Designing a nanobody against YodB

The target is YodB, a helix-turn-helix transcriptional regulator from Pirellulaceae, and the sequence used here may be just one domain of it. The site is mostly helical, with a few loop residues, and mixes charged and hydrophobic side chains. All structures and binding effects described here come from computation, and none has been measured.

Target sequence: MSPNENRSDCPVASALDLLGDRWTLLIVRDIVLGQRFAYTEIGADEGIATNVLSNRLERLVCAEVIEQFQHPTDKRRRAYLPTEKGISLVRVLVELLVWGDAHTSATSGAEFAAAIRKDRETMIAHLEAKARQSVEEFHNQQ

Starting nanobody: EVQLVESGGGVVQPGGSLRLSCVASRITSGLVLMAWYRQTPGNQRDWLATITFKGITDYADSVKGRFTVSRDNAKNTVYLQMNSLRPEDTALYYCRDLLGWYWGQGTLVTVSS

Co-folded model of the target and the binder:
Amino acid sequence: MSPNENRSDCPVASALDLLGDRWTLLIVRDIVLGQRFAYTEIGADEGIATNVLSNRLERLVCAEVIEQFQHPTDKRRRAYLPTEKGISLVRVLVELLVWGDAHTSATSGAEFAAAIRKDRETMIAHLEAKARQSVEEFHNQQ
Amino acid sequence: EVQLVESGGGVVQPGGSLRLSCVASRITSGLVLMAWYRQTPGNQRDWLATITFKGITDYADSVKGRFTVSRDNAKNTVYLQMNSLRPEDTALYYCRDLLGWYWGQGTLVTVSS
């Protein structure tokens, strides 16, 4: 029983089964690049309906891209932190941003794309390091 | 929750100088990629300058040679030094964290004789 019985087994197709909607990579962007770990911060600039956001976060948790933590004294306060698997999506997000800047009518992000083009590998490594450091800082404040 | 606060704006005569500051009000892992913009009434925000975590800078042609962006990582602060100011530089100046998608609230610079 396969949800994709008429679909190729290509790794791109497989990745899109998790990531390939309007919202999921924006959620990952906010968490991994923006260090927006609180539920109320994630997707705030994108107009994502609450039920959609919750559904996508659950899928990302099940796929081990992010990990959920609850505030010890307030269960309504949830935090979502990237795993190493989630941090590996930095490169995907960078390439998507550079492509979007070059090929779509997007009006923001050109400055990010320009900075990336100057030294892509160093910038990606630094973004990954910042994500790891932010996870460490979160846990040290618990 | 993250808040960027610009300061240092004011009224200055043509040819004068101002230094703007942008301070993050929340402790973070550091500022990675910061930019300055300005906006005049009825227009979109214009990009002016970018500075990376390594201090690599880039400038719009309209300000190159007159404006300098710099950073003090210990203070989570980015600066915009503006020299040789002209009436055309009158605008609301914003800093922006390009990775967290945050904007400051802006500081007004007025250049008038």

Residues are numbered sequentially along each chain, not by an antibody scheme. Every replacement is made in the nanobody, on the running best. At first this is the starting design, which has no reliable docked position.

1. What happens with Thr28Ser/Phe53Tyr/Trp101Phe, one conservative replacement each in CDR1, CDR2 and CDR3? None of the old residues has an established contact. Prediction: The combination is predicted to be harmful and is dropped. The variant also lacks a dependable pose, so contacts cannot explain the loss or assign it to one replacement.

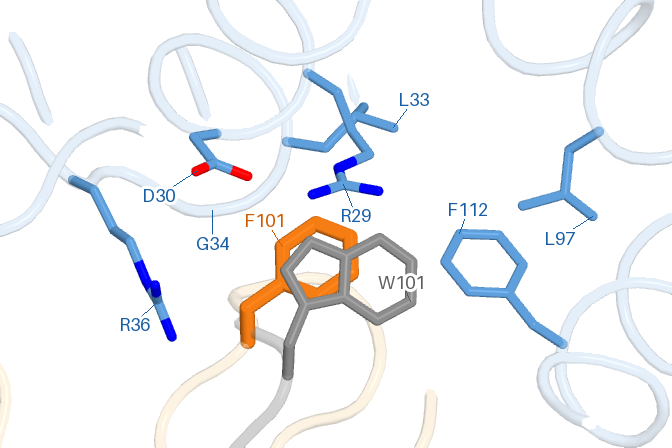
Trp101Phe near target Arg29, Asp30, Leu33 and Arg36, with the old side chain gray, the new one orange and target residues blue. In every panel, a dashed line is a polar contact in that particular model; the text follows the consensus of the predictions, so the two can differ.

2. How does Thr28Pro fare alone, at a CDR1 position with no known partner? Prediction: Predicted affinity stays about level, and the running best is unchanged. Proline restricts the backbone and removes a hydroxyl, but the nanobody's placement remains uncertain.

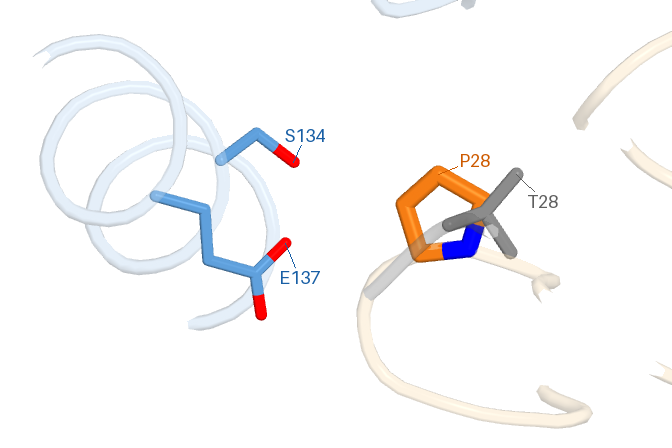
Thr28Pro near target Ser134 and Glu137.

3. What does Tyr102Arg do at the end of CDR3, where tyrosine has no defined contact yet? Prediction: It is predicted to be neutral and is not kept. Trading this ring for a positive charge still gives no convincing complex.

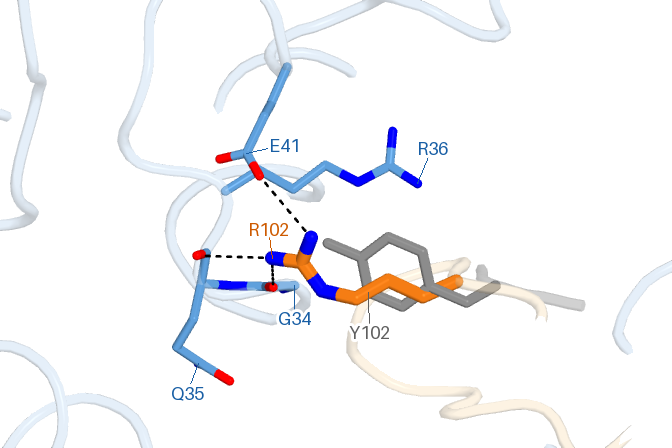
Tyr102Arg near target Gly34, Gln35, Arg36 and Glu41.

4. What is the effect of Leu33Pro/Gly100Glu/Tyr102Arg, which alters CDR1 and CDR3 at positions without assigned partners? Prediction: Predicted affinity falls, and the starting design stays. There is again no trustworthy pose. Since Tyr102Arg was neutral alone, suspicion rests on the other two replacements, either of which could restrict the shape of its loop.

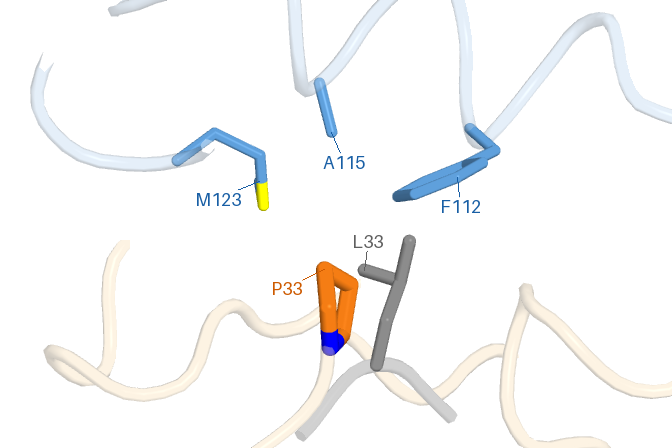
Leu33Pro near target Phe112, Ala115 and Met123.

5. What follows from Ser29His, which puts a ring in place of a small CDR1 side chain with no known contact? Prediction: The replacement is predicted to be deleterious and is discarded. With neither design reliably docked, the cause is unclear.

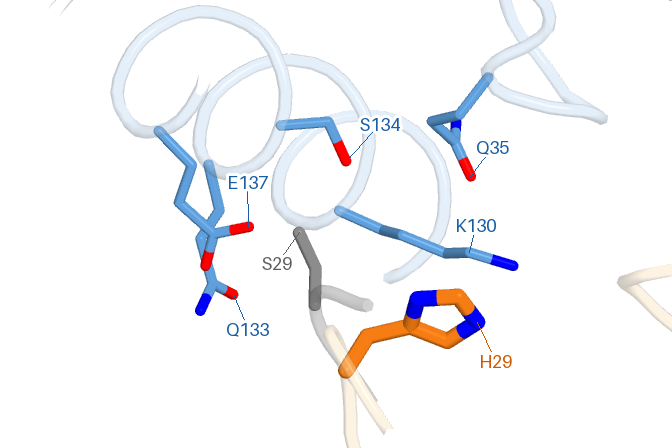
Ser29His near target Lys130, Gln133, Ser134 and Glu137.

6. How does the design respond to Trp101Arg in CDR3, where tryptophan has no established partner? Prediction: Predicted affinity rises sharply, and this variant becomes the running best. A credible pose appears, with Arg101 forming salt bridges to target Asp45 and Glu46 and lying against target Arg29. The acidic partners probably help fix the loop in place, despite the nearby positive charges of target Arg29 and Arg36.

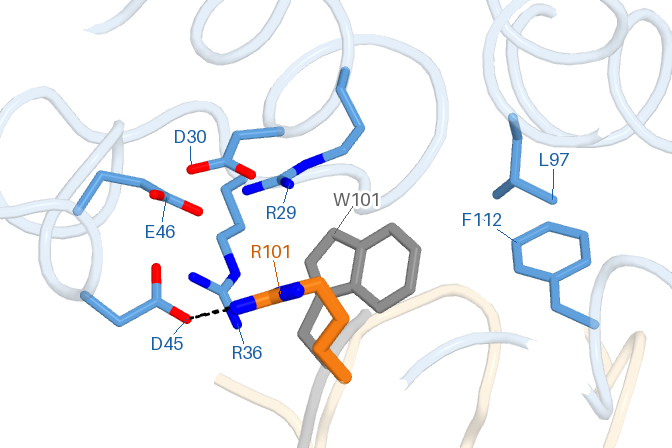
Trp101Arg among target Arg29, Asp30, Arg36, Asp45 and Glu46.

7. What comes of Lys54Leu in CDR2, where lysine only grazes target Thr122? Prediction: It is predicted to be harmful, so Lys54 stays. Leucine makes the same marginal contact. Elsewhere, binder Thr28 loses its packing on target Glu137 and the backbone of binder Gly30 loses a hydrogen bond to target Lys130, although binder Glu1 also moves away from the like charge of target Glu41. A hydrophobic group may be poorly suited to this edge, where it finds little to bury against.

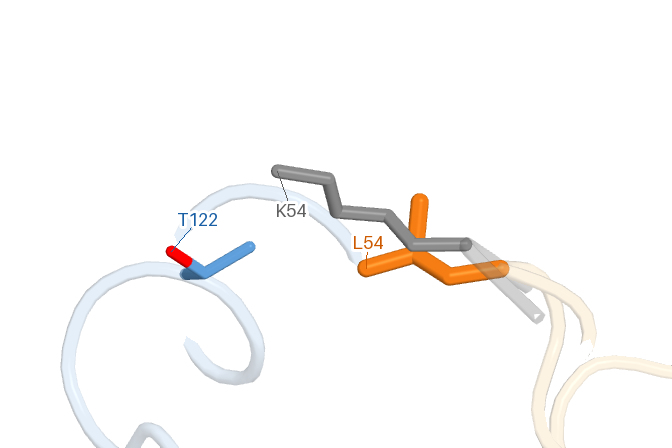
Lys54Leu beside target Thr122.

8. What about Leu33Phe in CDR1, where leucine rests on target Phe112 and Ala115? Prediction: Predicted affinity falls steeply, and the replacement is rejected. The nanobody no longer docks reliably. Phenylalanine is hydrophobic too, so the likely problem is that its broad, rigid ring does not fit the space.

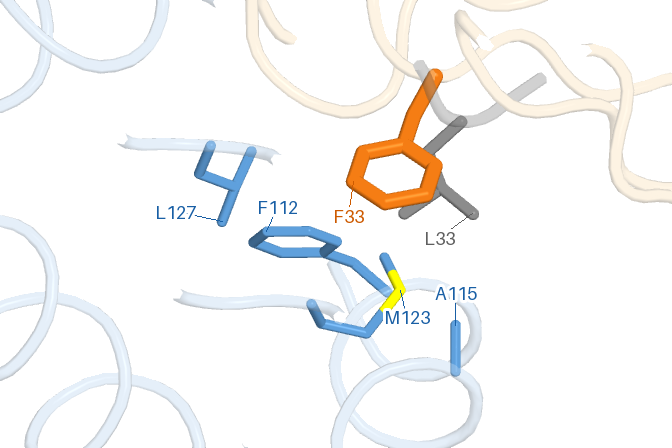
Leu33Phe near target Phe112, Ala115, Met123 and Leu127.

9. How does Leu33Arg compare with the same leucine and its contacts to target Phe112 and Ala115? Prediction: It is predicted to be strongly deleterious, and Leu33 remains. The pose again becomes uncertain. Arginine is longer and would bring a charge into a nonpolar patch, so this position probably needs a compact hydrophobic side chain.

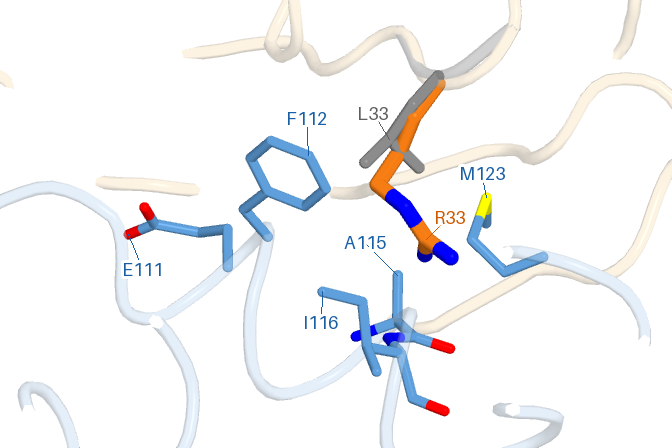
Leu33Arg, overlaid on the earlier design's pose, near target Glu111, Phe112, Ala115 and Met123.

10. What results from Thr28Phe/Leu98Ile/Gly100Phe? Binder Thr28 lies against target Glu137, binder Leu98 against target Glu111, and the backbone of binder Gly100 hydrogen-bonds to target Arg36. Prediction: The set is predicted to be very harmful and is dropped. No dependable pose survives. Two added rings and a shifted branch point could crowd the interface or reshape CDR3, but their effects cannot be separated.

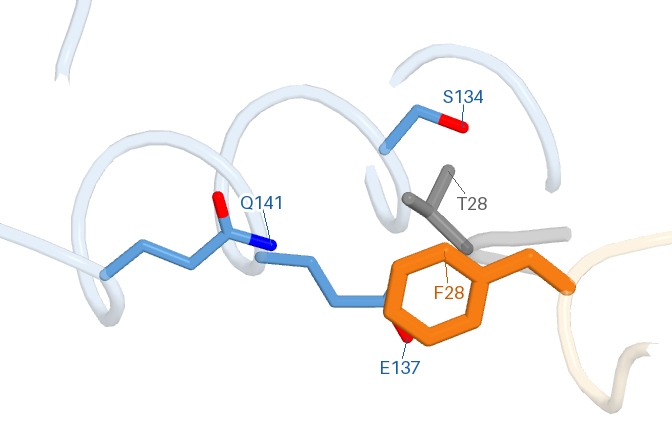
Thr28Phe near target Ser134, Glu137 and Gln141.

11. What does Phe53Tyr do alone in CDR2, where phenylalanine sits on target Thr122, Met123 and His126? Prediction: Predicted affinity falls, so Phe53 is retained. Tyrosine keeps the contacts with Met123 and His126 but loses Thr122. Its hydroxyl makes no identified hydrogen bond and may simply displace the ring.

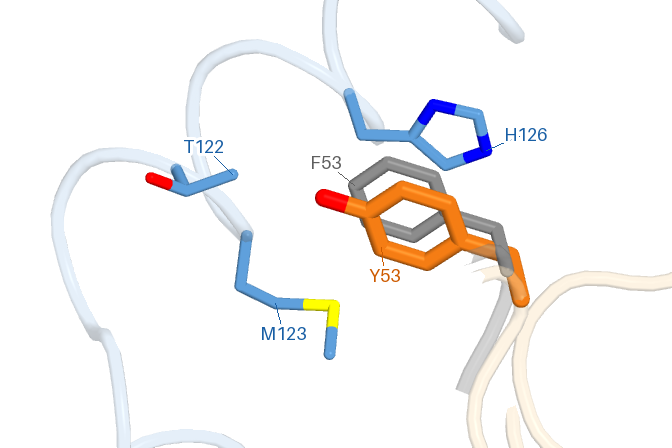
Phe53Tyr against target Thr122, Met123 and His126.

12. How does Leu33Ile/Thr52Ser/Gly100Asp fare? Binder Leu33 contacts target Phe112 and Ala115, binder Thr52 contacts target Met123, and binder Gly100 makes its backbone hydrogen bond to target Arg36. Prediction: The combination is predicted to be deleterious, and the running best stands. Ile33 keeps leucine's partners and adds Met123, while binder Leu98 gains target Phe112. However, Ser52 only brushes Met123, Asp100 holds no stable contact, and the same Glu1, Thr28 and Gly30 interactions disappear as in step 7. The lost packing and hydrogen bonds may outweigh the gains, though no single replacement can be blamed.

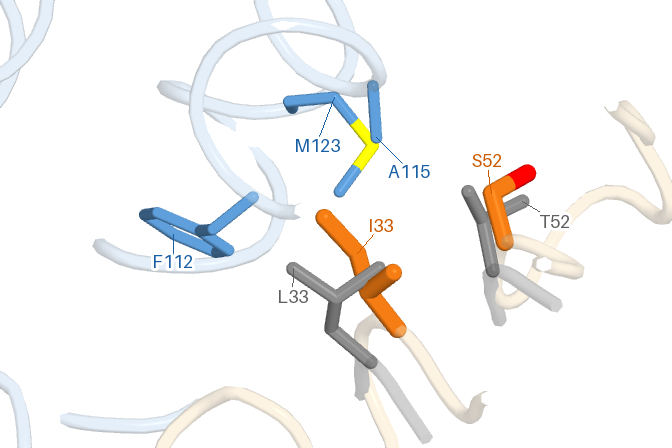
Leu33Ile/Thr52Ser near target Phe112, Ala115 and Met123.

13. What is the effect of Val32Phe in CDR1, where valine touches target His126 and Lys130? Prediction: It is predicted to be beneficial and joins Arg101 in the running best. The ring keeps both partners and reaches target Phe112, Met123 and Leu127. This wider hydrophobic contact plausibly compensates for two losses: binder Thr52 leaves Met123, and binder Thr57 gives up a backbone hydrogen bond to target Lys118.

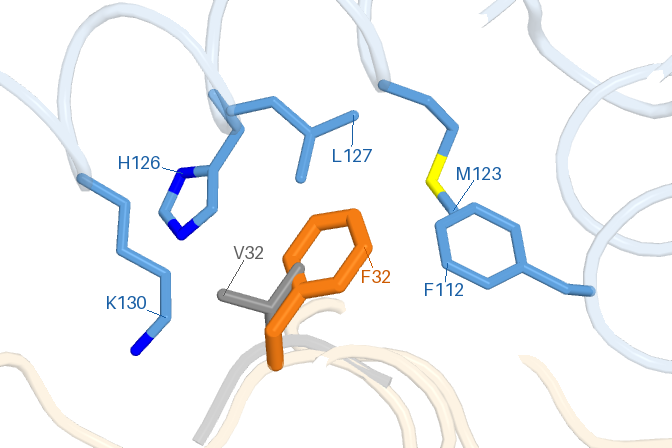
Val32Phe among target Phe112, Met123, His126, Leu127 and Lys130.

14. What happens with Lys54Ser/Leu99Gly/Arg101Trp? In the current model, binder Lys54 forms a salt bridge with target Asp119, and binder Leu99 contacts target Leu33, Phe112, Leu127 and Lys130. Binder Arg101 pairs with target Asp30 and Asp45 while lying close to target Arg29 and Arg36. Prediction: Predicted affinity rises, and all three replacements are carried forward. Ser54 and Gly99 touch the target only lightly, but Trp101 spreads across target Arg29, Asp30, Leu33, Gly34 and Arg36. Binder Thr28 gains a hydrogen bond to target Gln133, binder Asp58 meets target Lys118, and binder Asp97 forms a salt bridge with target Lys130, which loses its bond to binder Gly30. Removing the side chain at 99 may let CDR3 settle differently, with tryptophan lying along the arginines free of charge repulsion. The credit belongs to the set, since the starting design also had Trp101 and did not dock reliably.

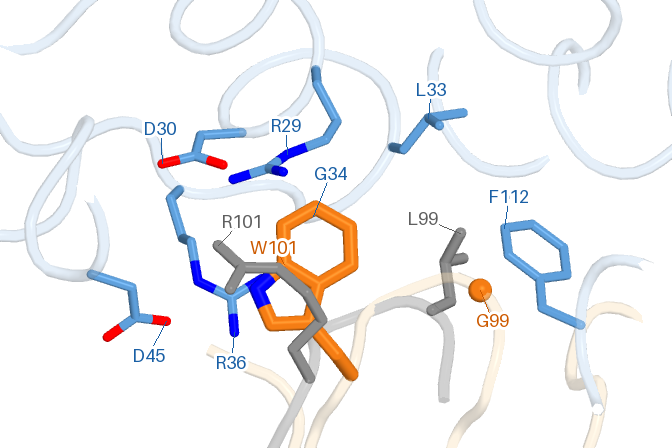
Arg101Trp/Leu99Gly near target Arg29, Asp30, Leu33, Arg36 and Phe112.

15. What does Phe32Val do in this setting, where the CDR1 phenylalanine no longer has a persistent target contact? Prediction: The reversal is predicted to be harmless but brings no clear gain, so Phe32 stays. Valine touches target His126, Leu127 and Lys130, and binder Ser29 gains a backbone hydrogen bond to target Glu137. Meanwhile, binder Leu98 loses target Phe112 and binder Trp101 loses target Gly34. The ring's earlier advantage apparently depended on the residues around it.

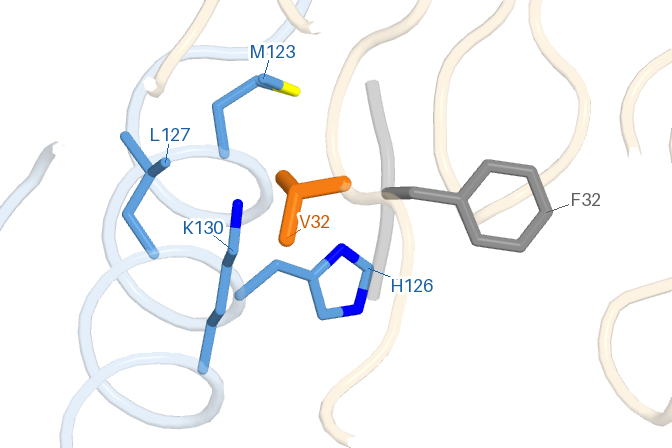
Phe32Val near target Met123, His126, Leu127 and Lys130.

The overall best is the design from step 14, which differs from the start by Val32Phe/Lys54Ser/Leu99Gly. Its predicted affinity is far higher than the starting design's, and its modelled interface is moderately confident.

Final nanobody: EVQLVESGGGVVQPGGSLRLSCVASRITSGLFLMAWYRQTPGNQRDWLATITFSGITDYADSVKGRFTVSRDNAKNTVYLQMNSLRPEDTALYYCRDLGGWYWGQGTLVTVSS

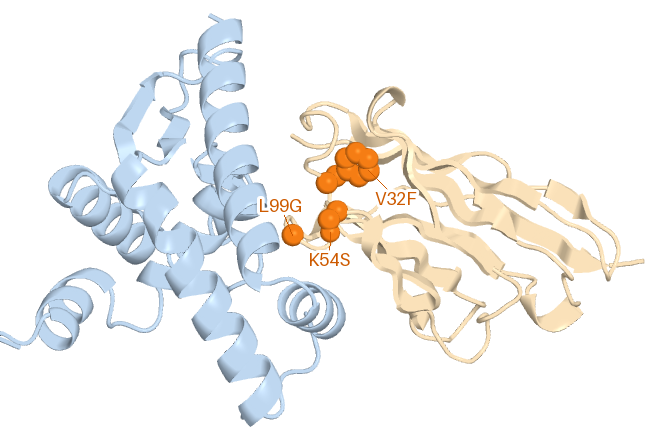
The final complex, with the target pale blue, the binder pale orange and side chains that differ from the start as orange spheres.

The predictions favor a binder that covers the target's hydrophobic patch with closely fitted side chains. Binder Leu33 suits target Phe112, Ala115 and Met123, binder Phe53 suits Met123, His126 and Leu127, and binder Thr52 and Leu98 add packing on Met123 and Phe112, respectively. Position 32 accepts valine or phenylalanine in the final setting.

In CDR3, the favored arrangement is glycine at 99 and 100 followed by two aromatic residues. Binder Trp101 covers the target surface around Arg29 and Arg36, the Gly100 backbone hydrogen-bonds to Arg36, and Tyr102 rests on Arg36 and bonds to the backbone of target Gly34. Arginine at 101 is an alternative supported in designs that keep Leu99 and Lys54.

Around this core, the model pairs binder Asp58 and Asp97 with target Lys118 and Lys130, and binder Thr28 and Tyr37 with target Gln133 and Glu111 through hydrogen bonds. Binder Leu31 adds packing on target Ala129, Lys130 and Gln133. Of these positions, only 28 was varied.

The predictions argue most strongly against a large aromatic or charged side chain at binder position 33, and also against tyrosine at 53 and leucine at 54. Every variant that replaced Gly100 fared worse, but each carried other replacements, so that warning is less certain.